The target is the ribonuclease P protein component from Bacillota.

Target sequence: MQFKNGIGLKKNQDFKNVYSKGKSHANRLLVIYVLKNKLATNRVGFSVSKKVGNSVVRNRVRRLMRESFRLNCCNICSGYDIIFISRVAAKDADYASIEKAMKSLFKKAAIEIGRSKSDAKPSKQAAH

Starting nanobody, numbered sequentially rather than by an antibody scheme: EVQLLESGGGLVQPGGSLRLSCAASGFKIDDYAMSWVRQAPGKGPEWVSGILAEIDEAYYADSVKGRFTISRDNSKNTLYLQMNSLRAEDTAVYYCARHKGFSPFGPFDYRGQGTLVTVSS

Predicted structure:
């Protein structure tokens, strides 16, 4: 299934804005950059380090990240531009490892909705 | 211990080329965003070029676009700056810098001693 938000980060300037103004978090497999946008939806991009391998290996890793996001995006707050970068350790990762790493980054970036720990932060009512 | 050691500077005529090297130790060069920064005599520092952590996405100041190329070789743990079509205005001490984070648009945490580039006819 094609994920609409992954296609929405197409312009070099949009990537540069996220890298320069966004907040980053990392674990062993992945890096996430998150920047609040002014849209009703999320936009997502995926980058794979060339050190991960050749184009076949990089395309496999990119597909794993895209599928993990697609299956878990229902728990994500709207209104963010998001970039995931795979690290070298992702070269041999399976889906389960990528999914676990990605979900951990959703928590670190505080972009989960519903039953996340961010529900315990009551100051958000006045933030906007 | 984090160390950054620049080399490759020298005297070159306008229109010439130089390649600067920055040997890194104490960390893996692709785990951090890296930049080249230059300081001309009597002037403040100027960001020249930067490269993201993990991927080879590179950015350049307008003054050097099309003439300079940043790169790195992870097997040698070394950052490079290929400088072509050099101009007198490029005369400066060039520094290799490591960023705290994964983007070359944030603050530095380490800088080398620099290498002098002189472009003179």
């Amino acid at each position: 299934m094609q994920f609409k938000n992954g296609i929405g980060l197409k312009k070099n300037q949009d990537f540069k804005n996220v890298y320069s103004k966004g907040k980053s978090h990392a674990n062993r497999l992945l890096v996430i950059y998150v920047l609040k946008n002014k849209l009703a939806t999320n936009r997502v991009g995926f980058s794979v380090s060339k050190k991960v391998g050749n184009s076949v290996v990089r395309n496999r890793v990119r597909r794993l990240m895209r599928e993990s996001f697609r299956l878990n995006c229902c728990n994500i707050c709207s209104g963010y531009d998001i970039i995931f970068i795979s690290r070298v350790a992702a070269k041999d990762a399976d889906y389960a490892s990528i999914e676990k790493a990605m979900k951990s980054l959703f928590k670190k970036a505080a972009i989960e909705i519903g039953r996340s720990k961010s529900d315990a932060k009551p100051s958000k009512q006045a933030a906007h | 211990e984090v160390q950054l050691l620049e080399s490759g500077g020298g005297l070159v005529q306008p229109g010439g080329s130089l390649r600067l090297s920055c040997a890194a130790s104490g960390f893996k060069i692709d785990d951090y965003a890296m930049s080249w920064v230059r300081q001309a005599p009597g002037k403040g520092p100027e960001w020249v070029s930067g490269i993201l952590a993990e991927i080879d996405e590179a950015y350049y100041a307008d003054s050097v676009k099309g003439r300079f190329t940043i790169s790195r070789d992870n097997s040698k743990n070394t950052l490079y700056l290929q400088m072509n079509s050099l101009r007198a205005e490029d005369t400066a001490v060039y520094y290799c810098a490591r960023h705290k984070g994964f983007s070359p648009f944030g603050p530095f945490d380490y800088r080398g001693q620099g290498t002098l580039v002189t472009v003179s006819s």

All structures and outcomes here are computed predictions, and none has been tested at the bench.

The first trial is L52D, in the nanobody's CDR2 loop, where the leucine rests against the target's Y19. The predicted effect is negative, and the complex has no reliable pose. A charged aspartate is probably a poor substitute for a greasy side chain beside an aromatic ring. The starting design remains the parent, the best design so far and the one each new swap is made on.

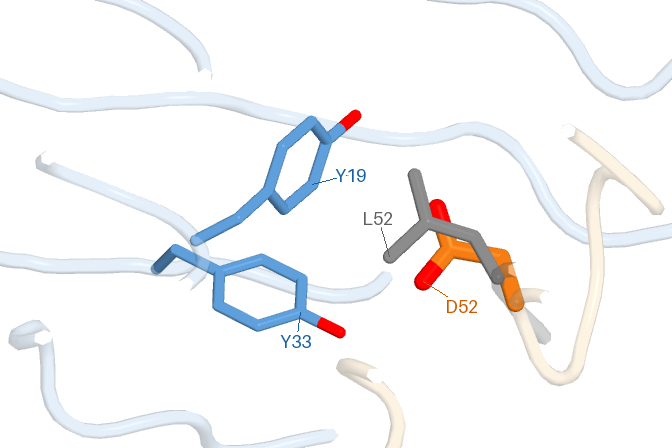
L52D beside target Y19 and Y33, with the old side chain in gray, the new one in orange and target residues in blue. The close-ups each come from a single predicted structure, whose polar contacts are dashed; a bond that most other predictions lack is treated as absent in the text.

Over in CDR3, F102A trims a phenylalanine that grazes target V31 and Y33. This also comes out negative, with the binder's placement left uncertain. Light as the ring's contacts are, a methyl group may be too small to stand in for it.

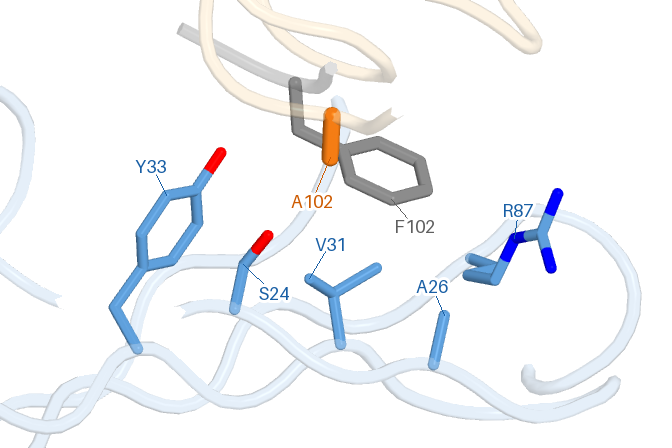
F102A with target S24, A26, V31, Y33 and R87.

F102V replaces the same lightly touching ring with valine. The predicted effect is neutral, so the parent stays. Valine sits against target V31 and Y33 and makes a backbone hydrogen bond to Y33. Elsewhere, binder E54 gains a salt bridge to target K51 and binder E57 meets target Y19, while binder F105 leaves target K16. New contacts need not add up to a better design.

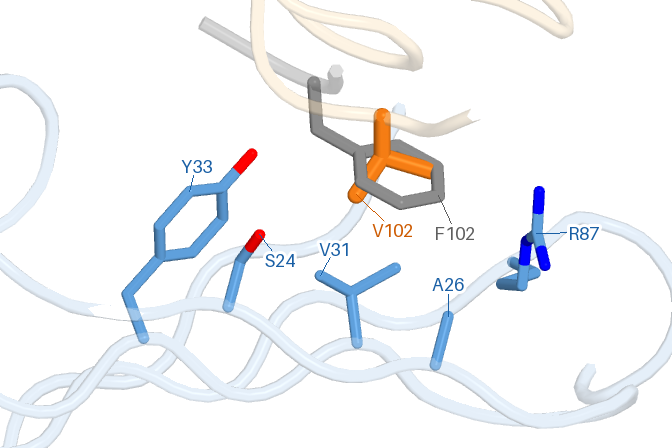
F102V near target V31 and Y33.

Back in CDR2, E54Q removes the charge from a glutamate that has a backbone hydrogen bond to target S49. The prediction hardly moves. Glutamine keeps that bond and leans on target R87, which suggests that neutralizing this position does little by itself.

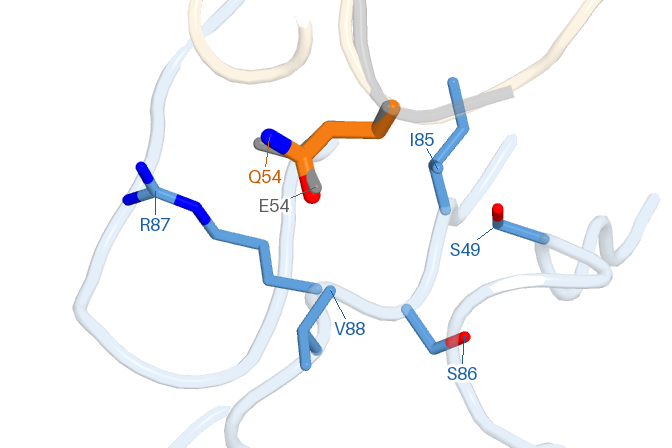
E54Q with target S49, I85 and R87.

F102N puts a polar amide where the phenylalanine brushes target V31 and Y33. Again the effect is neutral. Asparagine contacts V31 and, like valine, forms a backbone hydrogen bond to Y33. The position seems to accept varied chemistry, given something larger than alanine.

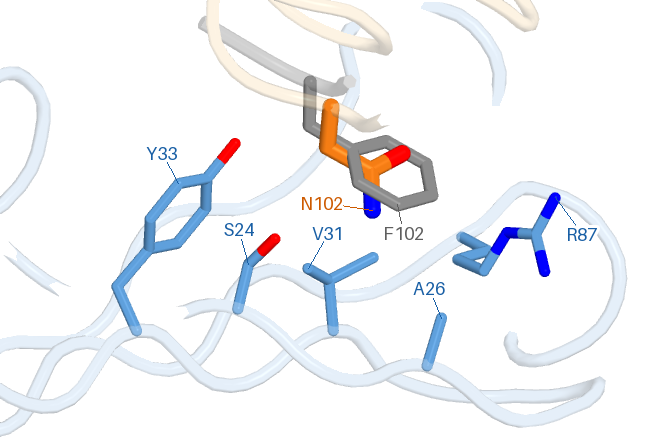
F102N near target A26, V31 and Y33.

E54L trades the glutamate, with its backbone bond to target S49, for leucine. The predicted effect is positive, and this design becomes the parent. The S49 bond goes, and the leucine settles against target I85. Since glutamine made no difference, the gain likely comes from hydrophobic contact more than from shedding the charge.

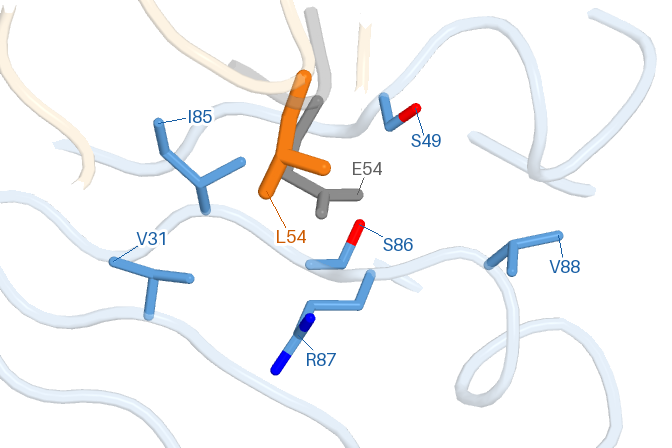
E54L among target V31, S49, I85 and R87.

G101T adds a side chain to a CDR3 glycine that has no consistent contact with the target. Against the new parent, the result is negative. Threonine only skims target S24, so the contacts explain little. The loop may depend on glycine's small size or backbone freedom.

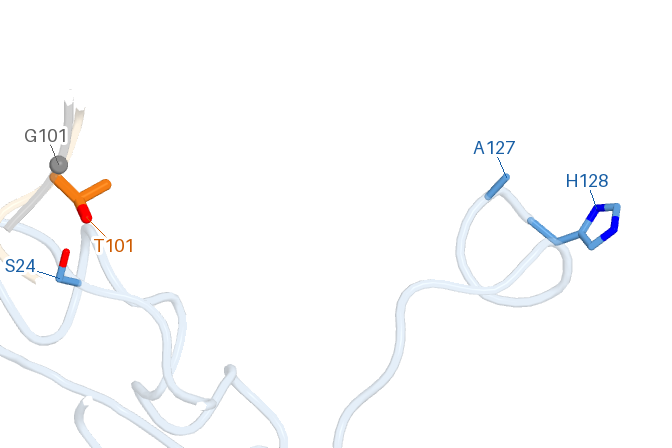
G101T with target S24, A127 and H128.

Two residues along, S103R replaces a serine that hydrogen bonds to the backbone of target Y19. The swap is predicted to be neutral. Arginine gives up that bond and just reaches target S24. Meanwhile binder E57 forms a salt bridge with target K16, and binder K65 no longer holds its positive charge near that lysine. These changes may offset the lost bond.

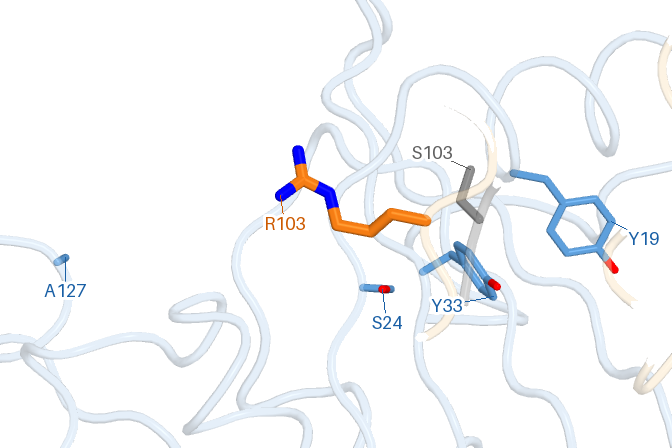
S103R beside target Y19, S24 and Y33.

F105R puts arginine in place of a CDR3 ring that lies against target Y19 and S20. The net effect is neutral, though the nanobody shifts on the target. Arginine keeps only a light touch on S20, but binder I55 meets target Y19, binder F102 gains a backbone hydrogen bond to target S24, and binder S103 bonds to the backbone of target S20. Binder K65 also parts from target K16. The rearrangement plausibly makes up for the missing ring.

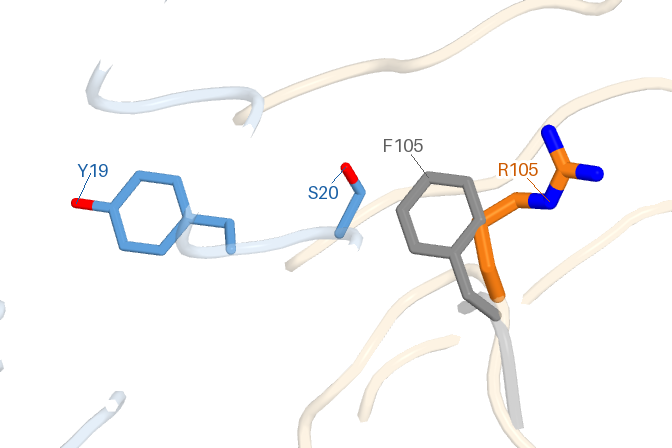
F105R with target Y19 and S20.

G101N tries asparagine at the CDR3 glycine that lacks a steady partner. Here the predicted effect is negative. The new side chain grazes target S24, binder I55 picks up target Y19, and binder K65 moves clear of target K16. With two different side chains faring poorly, the likelier explanation lies in the shape of the loop.

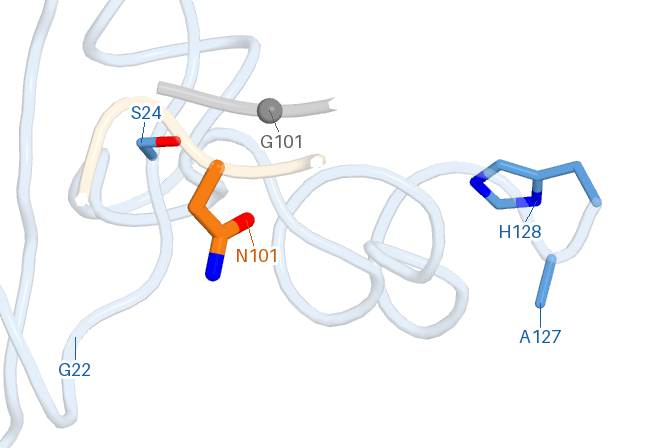
G101N near target G22, S24, A127 and H128.

In CDR2, Y59H changes a tyrosine that rests on target K16 and Y19. The outcome is essentially unchanged. Histidine holds on to K16 but loses Y19. Target K16 also gains a salt bridge with binder E57 and a backbone hydrogen bond with binder A58, and is relieved of nearby binder K65. Together these may compensate for the smaller ring.

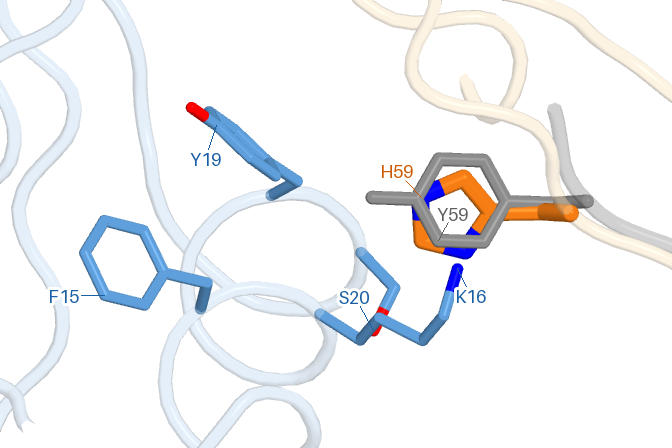
Y59H with target F15, K16, Y19 and S20.

G106N alters another CDR3 glycine with no lasting target contact. Its predicted effect is negative, and no dependable pose emerges to show why. Glycine can adopt backbone angles that strain most residues, so its job here may be structural.

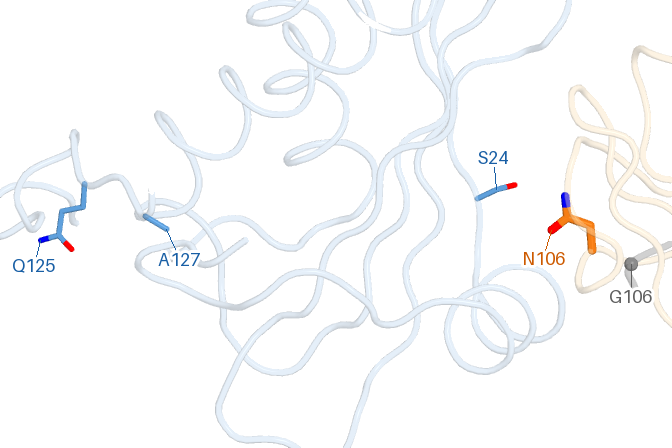
G106N near target S24, Q125 and A127.

In CDR1, D30W replaces an aspartate that sits against target K51 and forms a salt bridge with it. This one is neutral. Tryptophan loses the charge pairing but still lies along K51, and binder I55 gains contact with target S49. A broad ring against the lysine's carbon chain may be a fair exchange for the salt bridge.

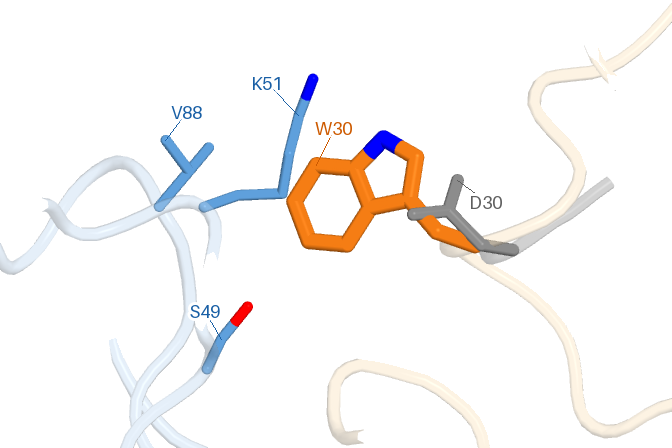
D30W with target S49, K51 and V88.

S103T adds a methyl group to the CDR3 serine that bonds to the backbone of target Y19. The effect is predicted to be negative. Threonine loses the bond and makes only glancing contact with target Y19 and Y33. Arginine lost it too without harm, so the difference may be threonine's branching near the backbone, or the absence of compensating contacts.

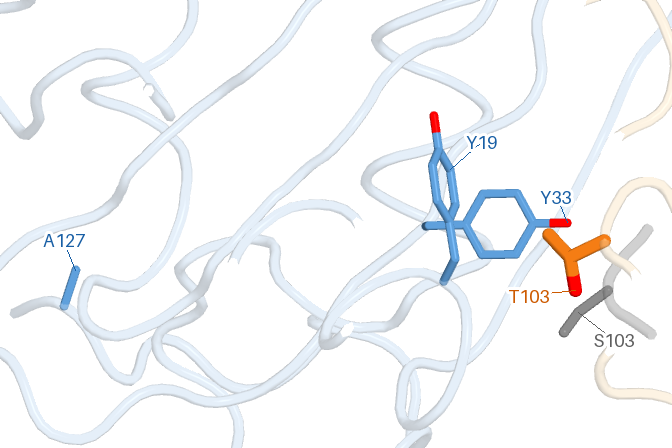
S103T beside target Y19, Y33 and A127.

D30R reverses the charge of the CDR1 aspartate paired with target K51. The predicted effect is strongly negative, with no trustworthy pose. Tryptophan showed that the salt bridge can be spared, which points to repulsion between arginine and K51 as the likely problem.

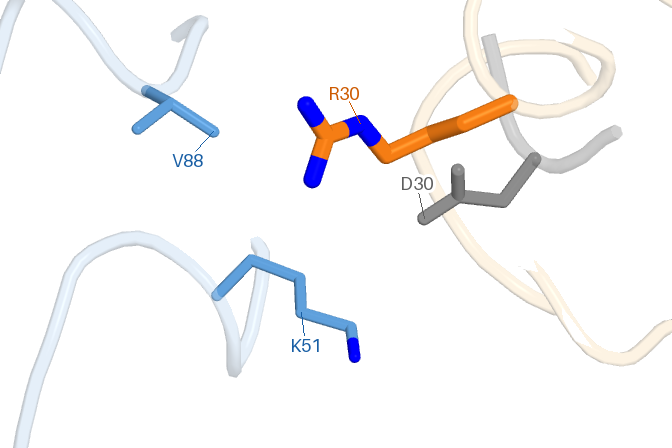
D30R with target K51 and V88.

Y59E puts glutamate in place of the CDR2 tyrosine lying across target K16 and Y19. This too is strongly negative, and the binder cannot be placed with confidence. An acid near a lysine looks attractive on paper, but histidine was tolerated and glutamate is not, suggesting that a ring's packing matters more here than charge pairing.

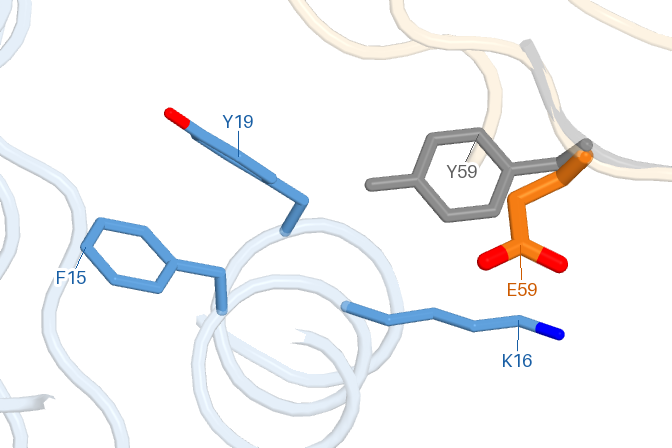
Y59E laid onto the parent's pose, with target F15, K16 and Y19.

L54F enlarges the CDR2 leucine that contacts target I85. The swap has a positive predicted effect and is carried forward as the new parent. Phenylalanine lies against target V31 and R87, and the backbone hydrogen bond to S49 returns. Next door, binder I55 gains contacts with target S47 and S49, and binder D56 forms a salt bridge with target K51. The flat ring probably suits both valine and the face of an arginine, seating the whole loop better.

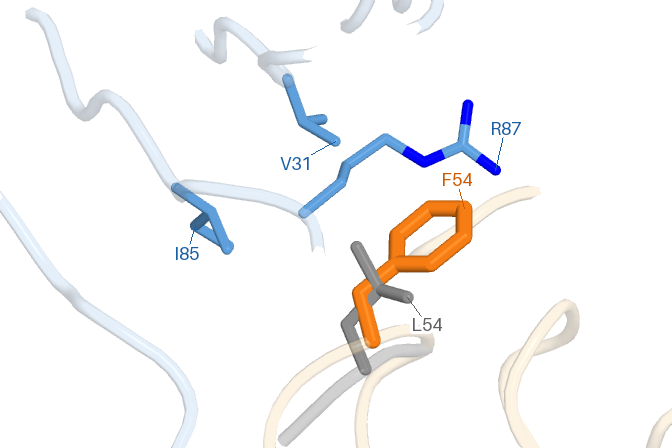
L54F among target V31, I85 and R87.

E57T shortens and neutralizes a CDR2 glutamate that lightly touches target Y19. The predicted effect is positive, and the swap is kept. Threonine touches Y19 just as lightly, so the contacts do not explain the gain.

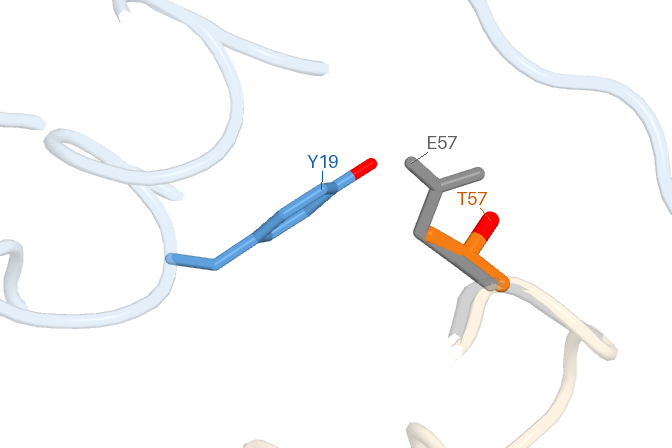
E57T beside target Y19.

The best design overall carries E54F, reached by way of leucine, and E57T. Their combined predicted effect relative to the start is strongly positive, and the interface is modelled with confidence.

Final sequence: EVQLLESGGGLVQPGGSLRLSCAASGFKIDDYAMSWVRQAPGKGPEWVSGILAFIDTAYYADSVKGRFTISRDNSKNTLYLQMNSLRAEDTAVYYCARHKGFSPFGPFDYRGQGTLVTVSS

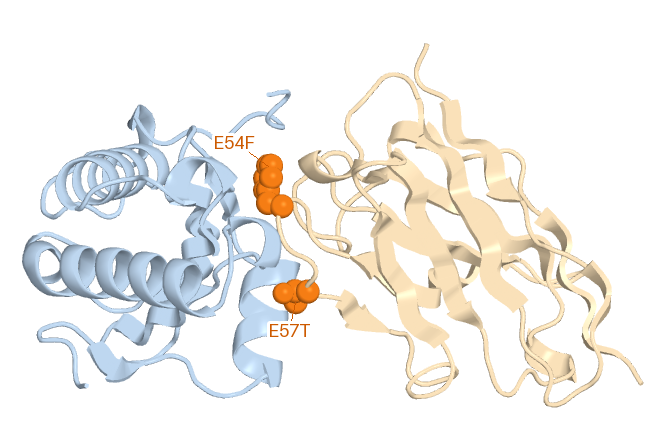
The whole final complex, with the target in pale blue, the binder in pale orange and the side chains changed by E54F and E57T as orange spheres.

So what does this target want from a binder? The predictions favor a hydrophobic CDR2 tip against the target's sheet and neighboring loops. Binder position 54 does best with phenylalanine, of the residues tried, reaching target V31 and R87, while binder I55 covers target S47, S49 and I85. A second patch, around target K16, Y19 and S20, is held by binder L52, Y59, S103 and F105. There the predictions favor keeping leucine at 52 and a ring at 59, and avoiding acids at both. They also prefer threonine to glutamate at 57, and serine to threonine at 103.

Target K51 pairs with binder D30 and D56, and position 30 tolerates tryptophan but not positively charged arginine. In the binder's CDR3, position 102 accepts valine or asparagine but not alanine, and 103 and 105 each take arginine without benefit. The glycines at 101 and 106 are best left alone: neither had a steady target contact when it was swapped, yet every replacement tried had a negative predicted effect.